# Substitutions in a minibinder against a Shewanella DUF1285 protein

The target is a DUF1285 domain-containing protein from Shewanella.

Target sequence: MSKTSDNREPGRVDTALQQLRQDNGLCTEKVLFNIDNQGQWFYLNEPLPTKFARLFSSILQRIDAEYFLITPVEKLKVSVESVALIIVDYRALENGSFELVTDLDTRFNIESVSGFITEEDGVFIDLPNGLGAKLGRACYYRFVEEYLLE

Starting minibinder: MSEEEEREEEIEEKFKELLKLAYRAIEADDEEELKEVLIKILSLMTPAIFEFFMEELMRKYKELEEGEEFEEEEEEEEVEEFIEELEEEEEE

The two are predicted to dock like this:
Amino acid sequence: MSKTSDNREPGRVDTALQQLRQDNGLCTEKVLFNIDNQGQWFYLNEPLPTKFARLFSSILQRIDAEYFLITPVEKLKVSVESVALIIVDYRALENGSFELVTDLDTRFNIESVSGFITEEDGVFIDLPNGLGAKLGRACYYRFVEEYLLE
Amino acid sequence: MSEEEEREEEIEEKFKELLKLAYRAIEADDEEELKEVLIKILSLMTPAIFEFFMEELMRKYKELEEGEEFEEEEEEEEVEEFIEELEEEEEE
């Protein structure tokens, strides 16, 4: 293009708009999201604020042992080091079911204590959409005292 | 205008609209609206655009978290003015 214009450099919006025009060519395999072994969400190695993590977790699914954010037009791979969700609290209900609270302040229900799966390295739960969860440390010790010991 | 130029203008207008909506949703603490906007941006499927969008929103969120007394309405107008200023530079 002609260089008769001034020496202005493109701004952030202009740079983004130029890349919109390139669309999904050669760079579509980049994994943008990671959930570490502590359940913390990262976007390109930057910690995500909890509100963003909560929103993205609501469209997260595990399909064939891989995790994806599911949108109407695409699915985006998410790298998950251990489990997708960390349980920080639970409450037994009168009907024998449990309400679970995650570190993202989201809630899930399971039908009975049998939904807590005890392994050598923790207590795990299978949640809807194939999501794996694990009891956080304090929650784990409480569970052991209440259900695994006398 | 070619078909490519018309498509590019539509994409640019959509991106600016979504950014404005996202700022409003963050300022209003409207998680449902923010979720809809983020899903729409994800549907554009250009990594660079999503990266820009996420960086802007994370920056905006951190500013609000640190300055809880910050006025939301003024930021919305500042974003619109910022975008308009960039467009004027582009046209020259």

All structures here are computed, and every reported effect comes from a predicted interface rather than a measurement.

## S43D and M58L

With S43D and M58L, predicted binding is essentially unchanged. Binder Ser43 only grazes the target's Thr71–Val73 loop, whereas aspartate hydrogen-bonds to Thr71 and the Val73 backbone. In helix 3, Leu58 keeps methionine's contacts with target Tyr43 and Leu48 and adds Pro49 and Phe52. These gains bring no net benefit, and the starting design remains the current lead.

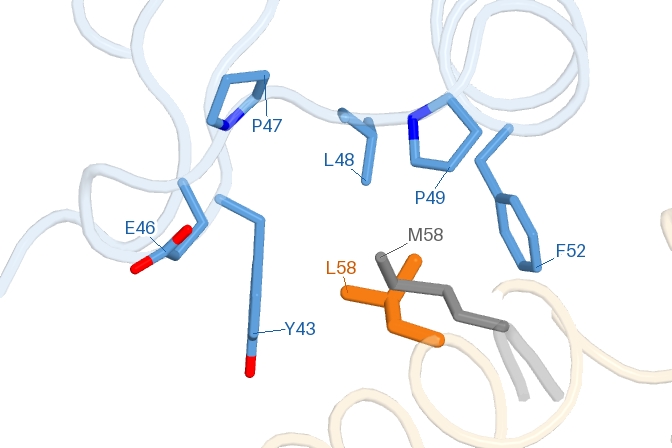
M58L beside target Tyr43, Leu48, Pro49 and Phe52, with the old side chain gray, the new one orange and target residues blue. Here and below, any dashes link polar atoms that lie close in one sampled model; the discussion ignores those that don't recur across predictions.

## E10L and M58L

Pairing E10L with M58L is expected to help. Binder position 10 makes no steady target contact, while Leu58 again extends to target Pro49 and Phe52. The pose shifts, and salt bridges to target Arg21 and Arg12 drop out. Branched leucine may suit this hydrophobic patch, but its effect is not isolated. This candidate becomes the current lead.

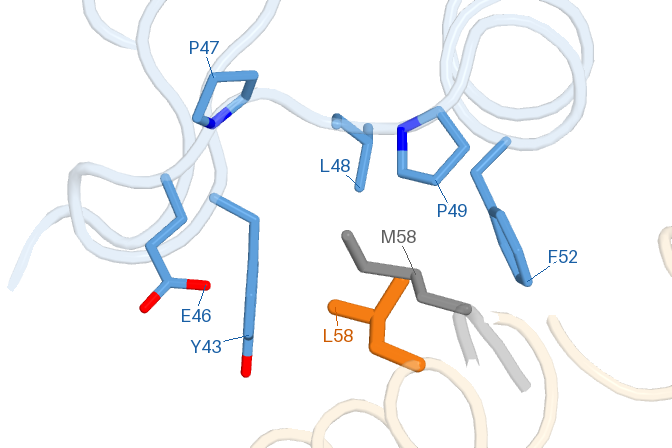
M58L with target Tyr43, Leu48, Pro49 and Phe52.

## L34M and F82A

Predicted affinity is lower with L34M and F82A. In helix 2, binder Leu34 rests against target Phe52 and Leu55, but methionine keeps only Leu55. Position 82 has no stable contact with either side chain. The lost packing may matter, though removing a phenylalanine could also disturb the binder's fold. Neither substitution is kept.

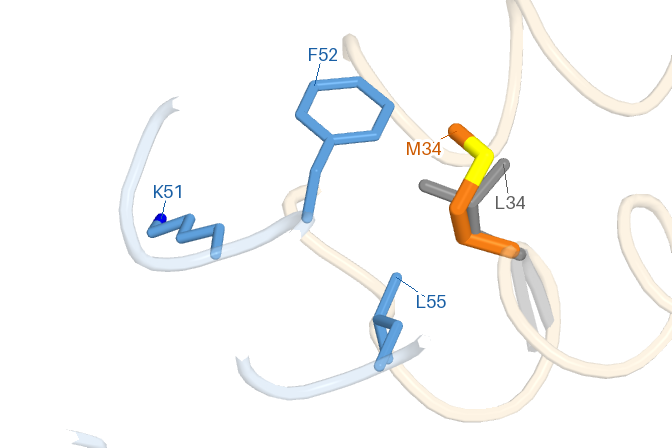
L34M near target Lys51, Phe52 and Leu55.

## E4R and L44N

The calculation favors E4R with L44N. Neither binder position touches the target consistently, before or after. In the shifted pose, binder Glu8 lies against target Arg21, while binder Glu12 approaches the like-charged target Asp14. The contacts do not clearly explain the gain. Both substitutions join the current lead.

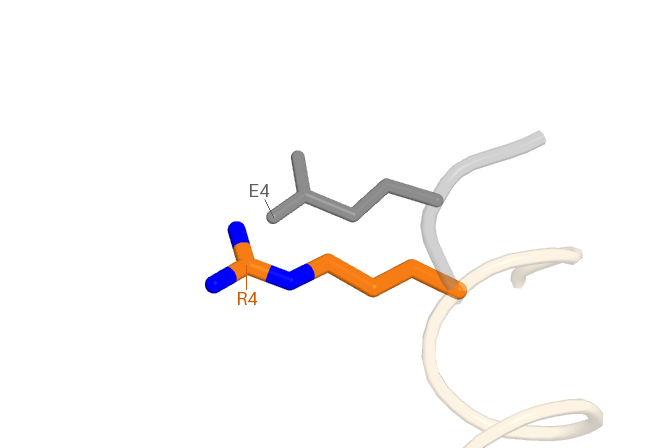
E4R, with no target residue close enough to draw.

## P47E and L58F

P47E with L58F is expected to hurt substantially. Binder position 47 trades proline's contact with target Cys27 for a salt bridge to target Lys30. Phe58 meets the same residues as leucine, but the pose moves and binder Phe50 loses target Phe56. The ring may be too bulky, or proline may have helped shape the start of helix 3. The current lead stands.

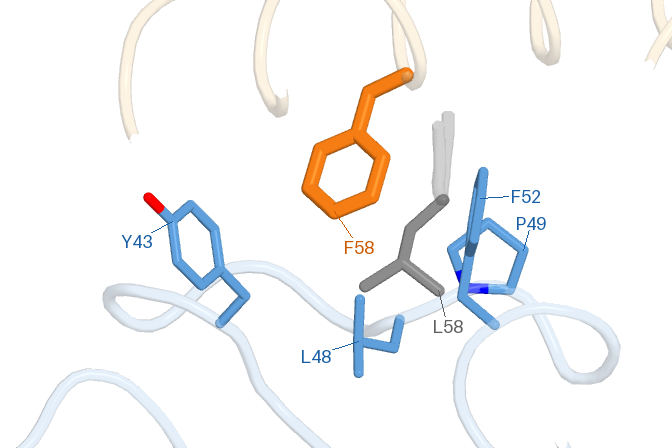
L58F beside target Tyr43, Leu48, Pro49 and Phe52, with the old binder laid onto the new pose.

## S43D and I83Y

Predicted binding is improved by S43D and I83Y. Binder Ser43 already hydrogen-bonds to target Thr71 in the current lead. Aspartate keeps that bond, adds one to the Val73 backbone and packs against Val73, while position 83 has no steady contact. A short carboxylate suits a loop offering hydrogen-bond donors, although S43D was part of an earlier neutral pair and cannot take sole credit. Both are carried forward.

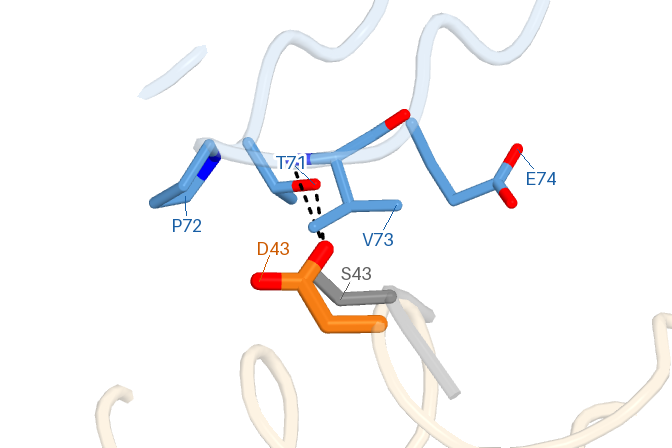
S43D at the target loop of Thr71, Pro72, Val73 and Glu74.

## K14A and A25I

K14A with A25I is strongly disfavored by the calculation. Both helix 1 positions acquire contacts: Ala14 with target Leu17, and Ile25 with target Phe52 and, through a backbone hydrogen bond, Lys51. However, binder Asp29 loses its salt bridge to Lys51, and binder Leu34 leaves Phe52. The new contacts appear to displace more useful ones, and the candidate is dropped.

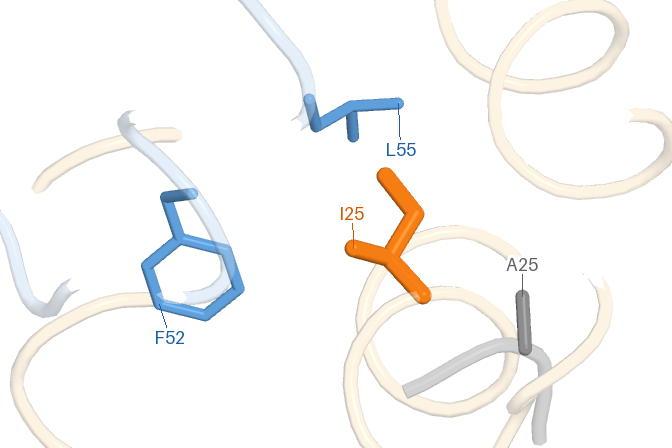
A25I near target Phe52 and Leu55, with the old binder laid onto the new pose.

## D43Q and Y61W

Predicted affinity is much lower with D43Q and Y61W. The longer, neutral Gln43 gives up aspartate's hydrogen bonds and only brushes the target loop. Binder Trp61 retains tyrosine's contacts with target Pro49, Lys51 and Phe52, but helix 2 and the loop before it lose their polar links to target Lys51, Arg54 and Ser58. Weaker anchoring or the larger ring could be responsible. Neither is retained.

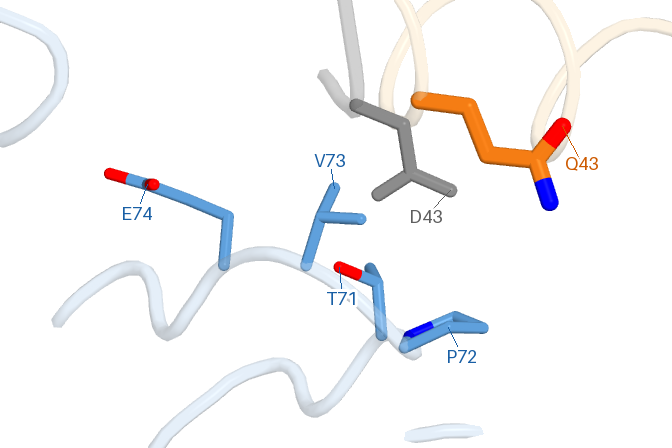
D43Q beside target Thr71, Pro72, Val73 and Glu74.

## E9D and E88D

E9D and E88D leave predicted binding about the same. Each shortens an acidic binder side chain that has no steady target contact. The pose shifts without contacts being gained or lost, and the current lead is kept.

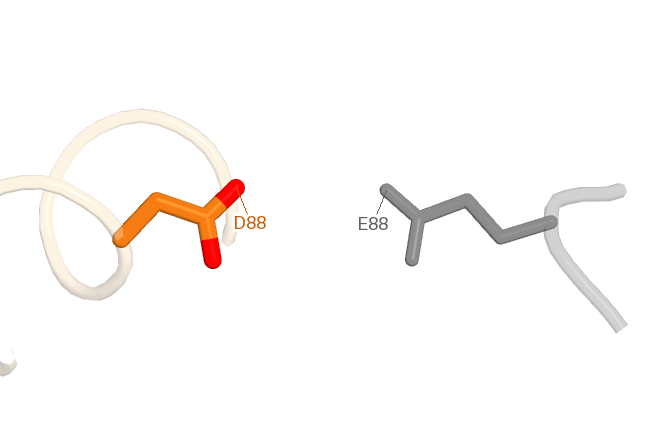
E88D, with the old binder laid onto the new pose and no target residue close enough to draw.

## E13R and Y61G

The combination of E13R and Y61G is expected to hurt. Binder position 13 stays out of steady contact, while Gly61 loses all of tyrosine's packing against target Pro49, Lys51 and Phe52. That loss is a plausible cause, and glycine may also loosen helix 3. Both are discarded.

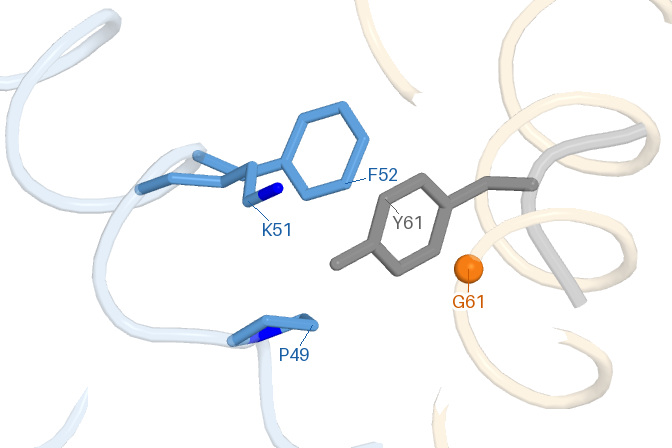
Y61G near target Pro49, Lys51 and Phe52.

## I39L and Y61I

With I39L and Y61I, predicted binding is sharply reduced. Binder position 39 switches from target Thr71 to Ile59, and binder Asp43 loses its bond to the target Val73 backbone. Ile61 reaches only target Phe52, suggesting that a compact aliphatic group cannot cover tyrosine's patch, though either substitution may contribute. The current lead holds.

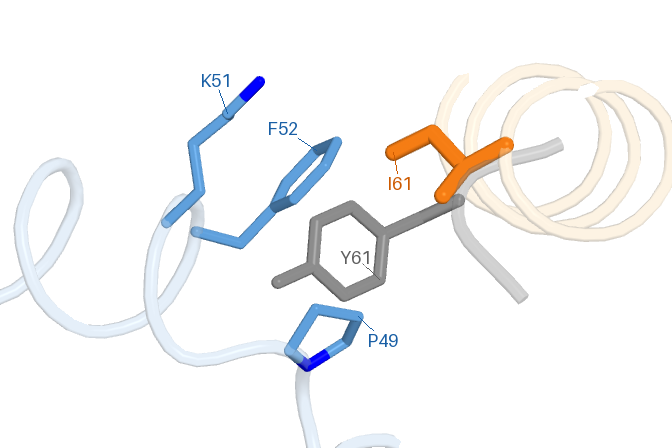
Y61I near target Pro49, Lys51 and Phe52.

## I49Y and M54W

The calculation heavily disfavors I49Y with M54W. Binder Tyr49 adds target Leu20 to the existing Leu17 contact. Trp54 keeps methionine's partners, target Tyr43 and Phe56, and adds Phe33, Leu48 and Phe52. Meanwhile, binder Phe15 and Leu57 lose target Val13 and Phe52, respectively. The larger rings may push the binder out of a better fit, and neither is adopted.

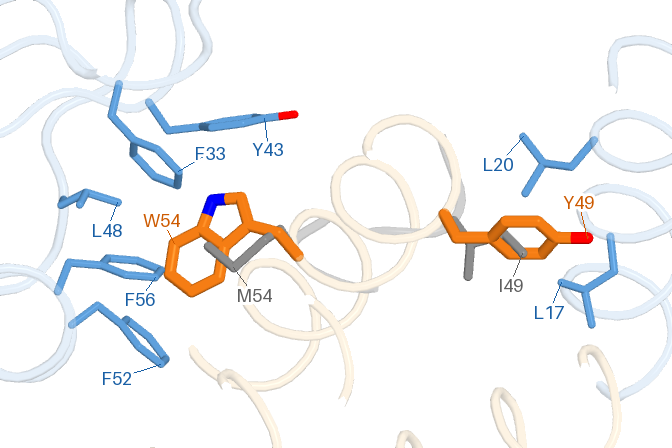
M54W and I49Y among target Leu17, Leu20, Phe33, Tyr43, Leu48, Phe52 and Phe56.

## L34F and I49L

L34F and I49L lower the predicted affinity. Binder Phe34 meets target Phe52 and Leu55 just as leucine does, whereas Leu49 turns isoleucine's packing on target Leu17 into a glancing touch. Side-chain shape may matter at either position, even with hydrophobicity preserved. The current lead is unchanged.

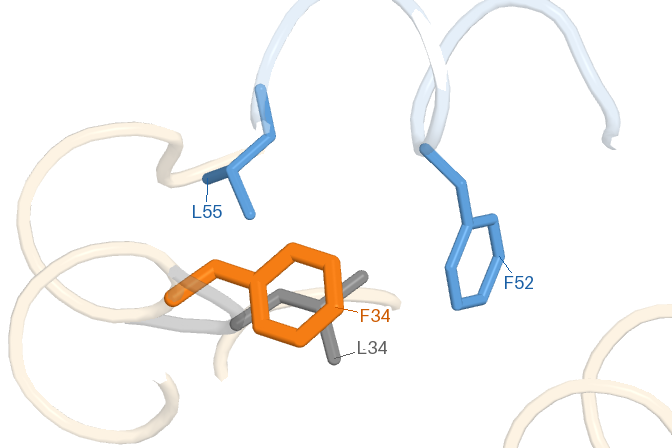
L34F beside target Phe52 and Leu55.

## D29W and E51W

Predicted binding is greatly reduced by D29W and E51W. In the current lead, binder Asp29 and Glu51 form salt bridges with target Lys51 and Lys30, respectively, and Glu51 also contacts target Leu32. Tryptophan cannot supply those charges, which may explain the result, but the candidate's placement is too uncertain to assign new contacts. It is set aside.

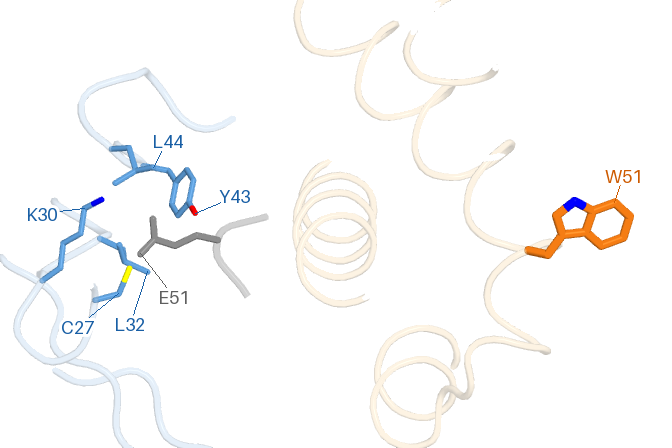
E51W near target Lys30, Leu32, Tyr43 and Leu44, with the variant laid onto the earlier design's pose.

## L57E and E84I

L57E with E84I is expected to hurt severely. Binder Leu57 packs against target Phe52, while Glu84 makes no steady contact. The candidate has no reliable predicted binding position, so any explanation is tentative, but a carboxylate is a poor partner for that hydrophobic ring. Neither substitution is kept.

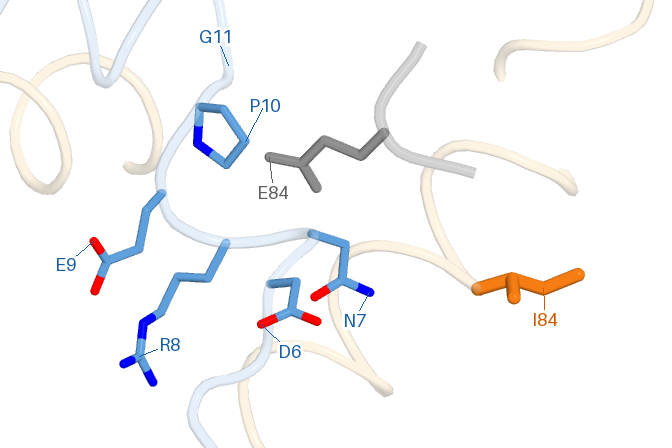
E84I near target Asp6 through Gly11, with the variant laid onto the earlier design's pose.

## What the predictions favor

The best design overall carries E4R, E10L, S43D, L44N, M58L and I83Y. Its modelled interface is confident, and its predicted binding is far better than the starting design's.

Final sequence: MSEREEREELIEEKFKELLKLAYRAIEADDEEELKEVLIKILDNMTPAIFEFFMEELLRKYKELEEGEEFEEEEEEEEVEEFYEELEEEEEE

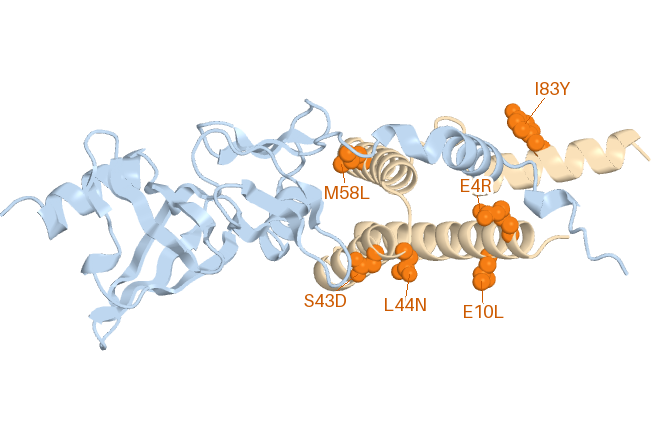
The final complex, with the target pale blue, the binder pale orange and side chains that differ from the start as orange spheres.

The predictions favor a closely fitted hydrophobic center. Binder Leu34, Leu57, Leu58 and Tyr61 surround target Phe52, with Leu58 also reaching Tyr43, Leu48 and Pro49. Binder Leu38, Phe50 and Met54 cover target Phe56, while binder Phe15 and Ile49 meet target Leu17. Medium-sized nonpolar side chains appear to suit positions 34, 49, 54, 57 and 58. Tyrosine looks best at 61, where every candidate with a replacement fares worse.

Around that center, the predictions favor acidic side chains. Binder Asp29, Glu31 and Glu51 pair with target Lys51, Arg54 and Lys30, respectively, and binder Glu8 and Glu12 meet target Arg21. The short binder Asp43 hydrogen-bonds to the target's Thr71–Val73 loop.

The calculations argue against enlarging well-packed side chains, placing charge against target Phe52, or replacing the salt-bridging acids with bulky rings. Extra contacts alone do not ensure better predicted binding. Because the substitutions come in pairs and several retained ones lie outside the interface, these preferences for individual positions remain inferences.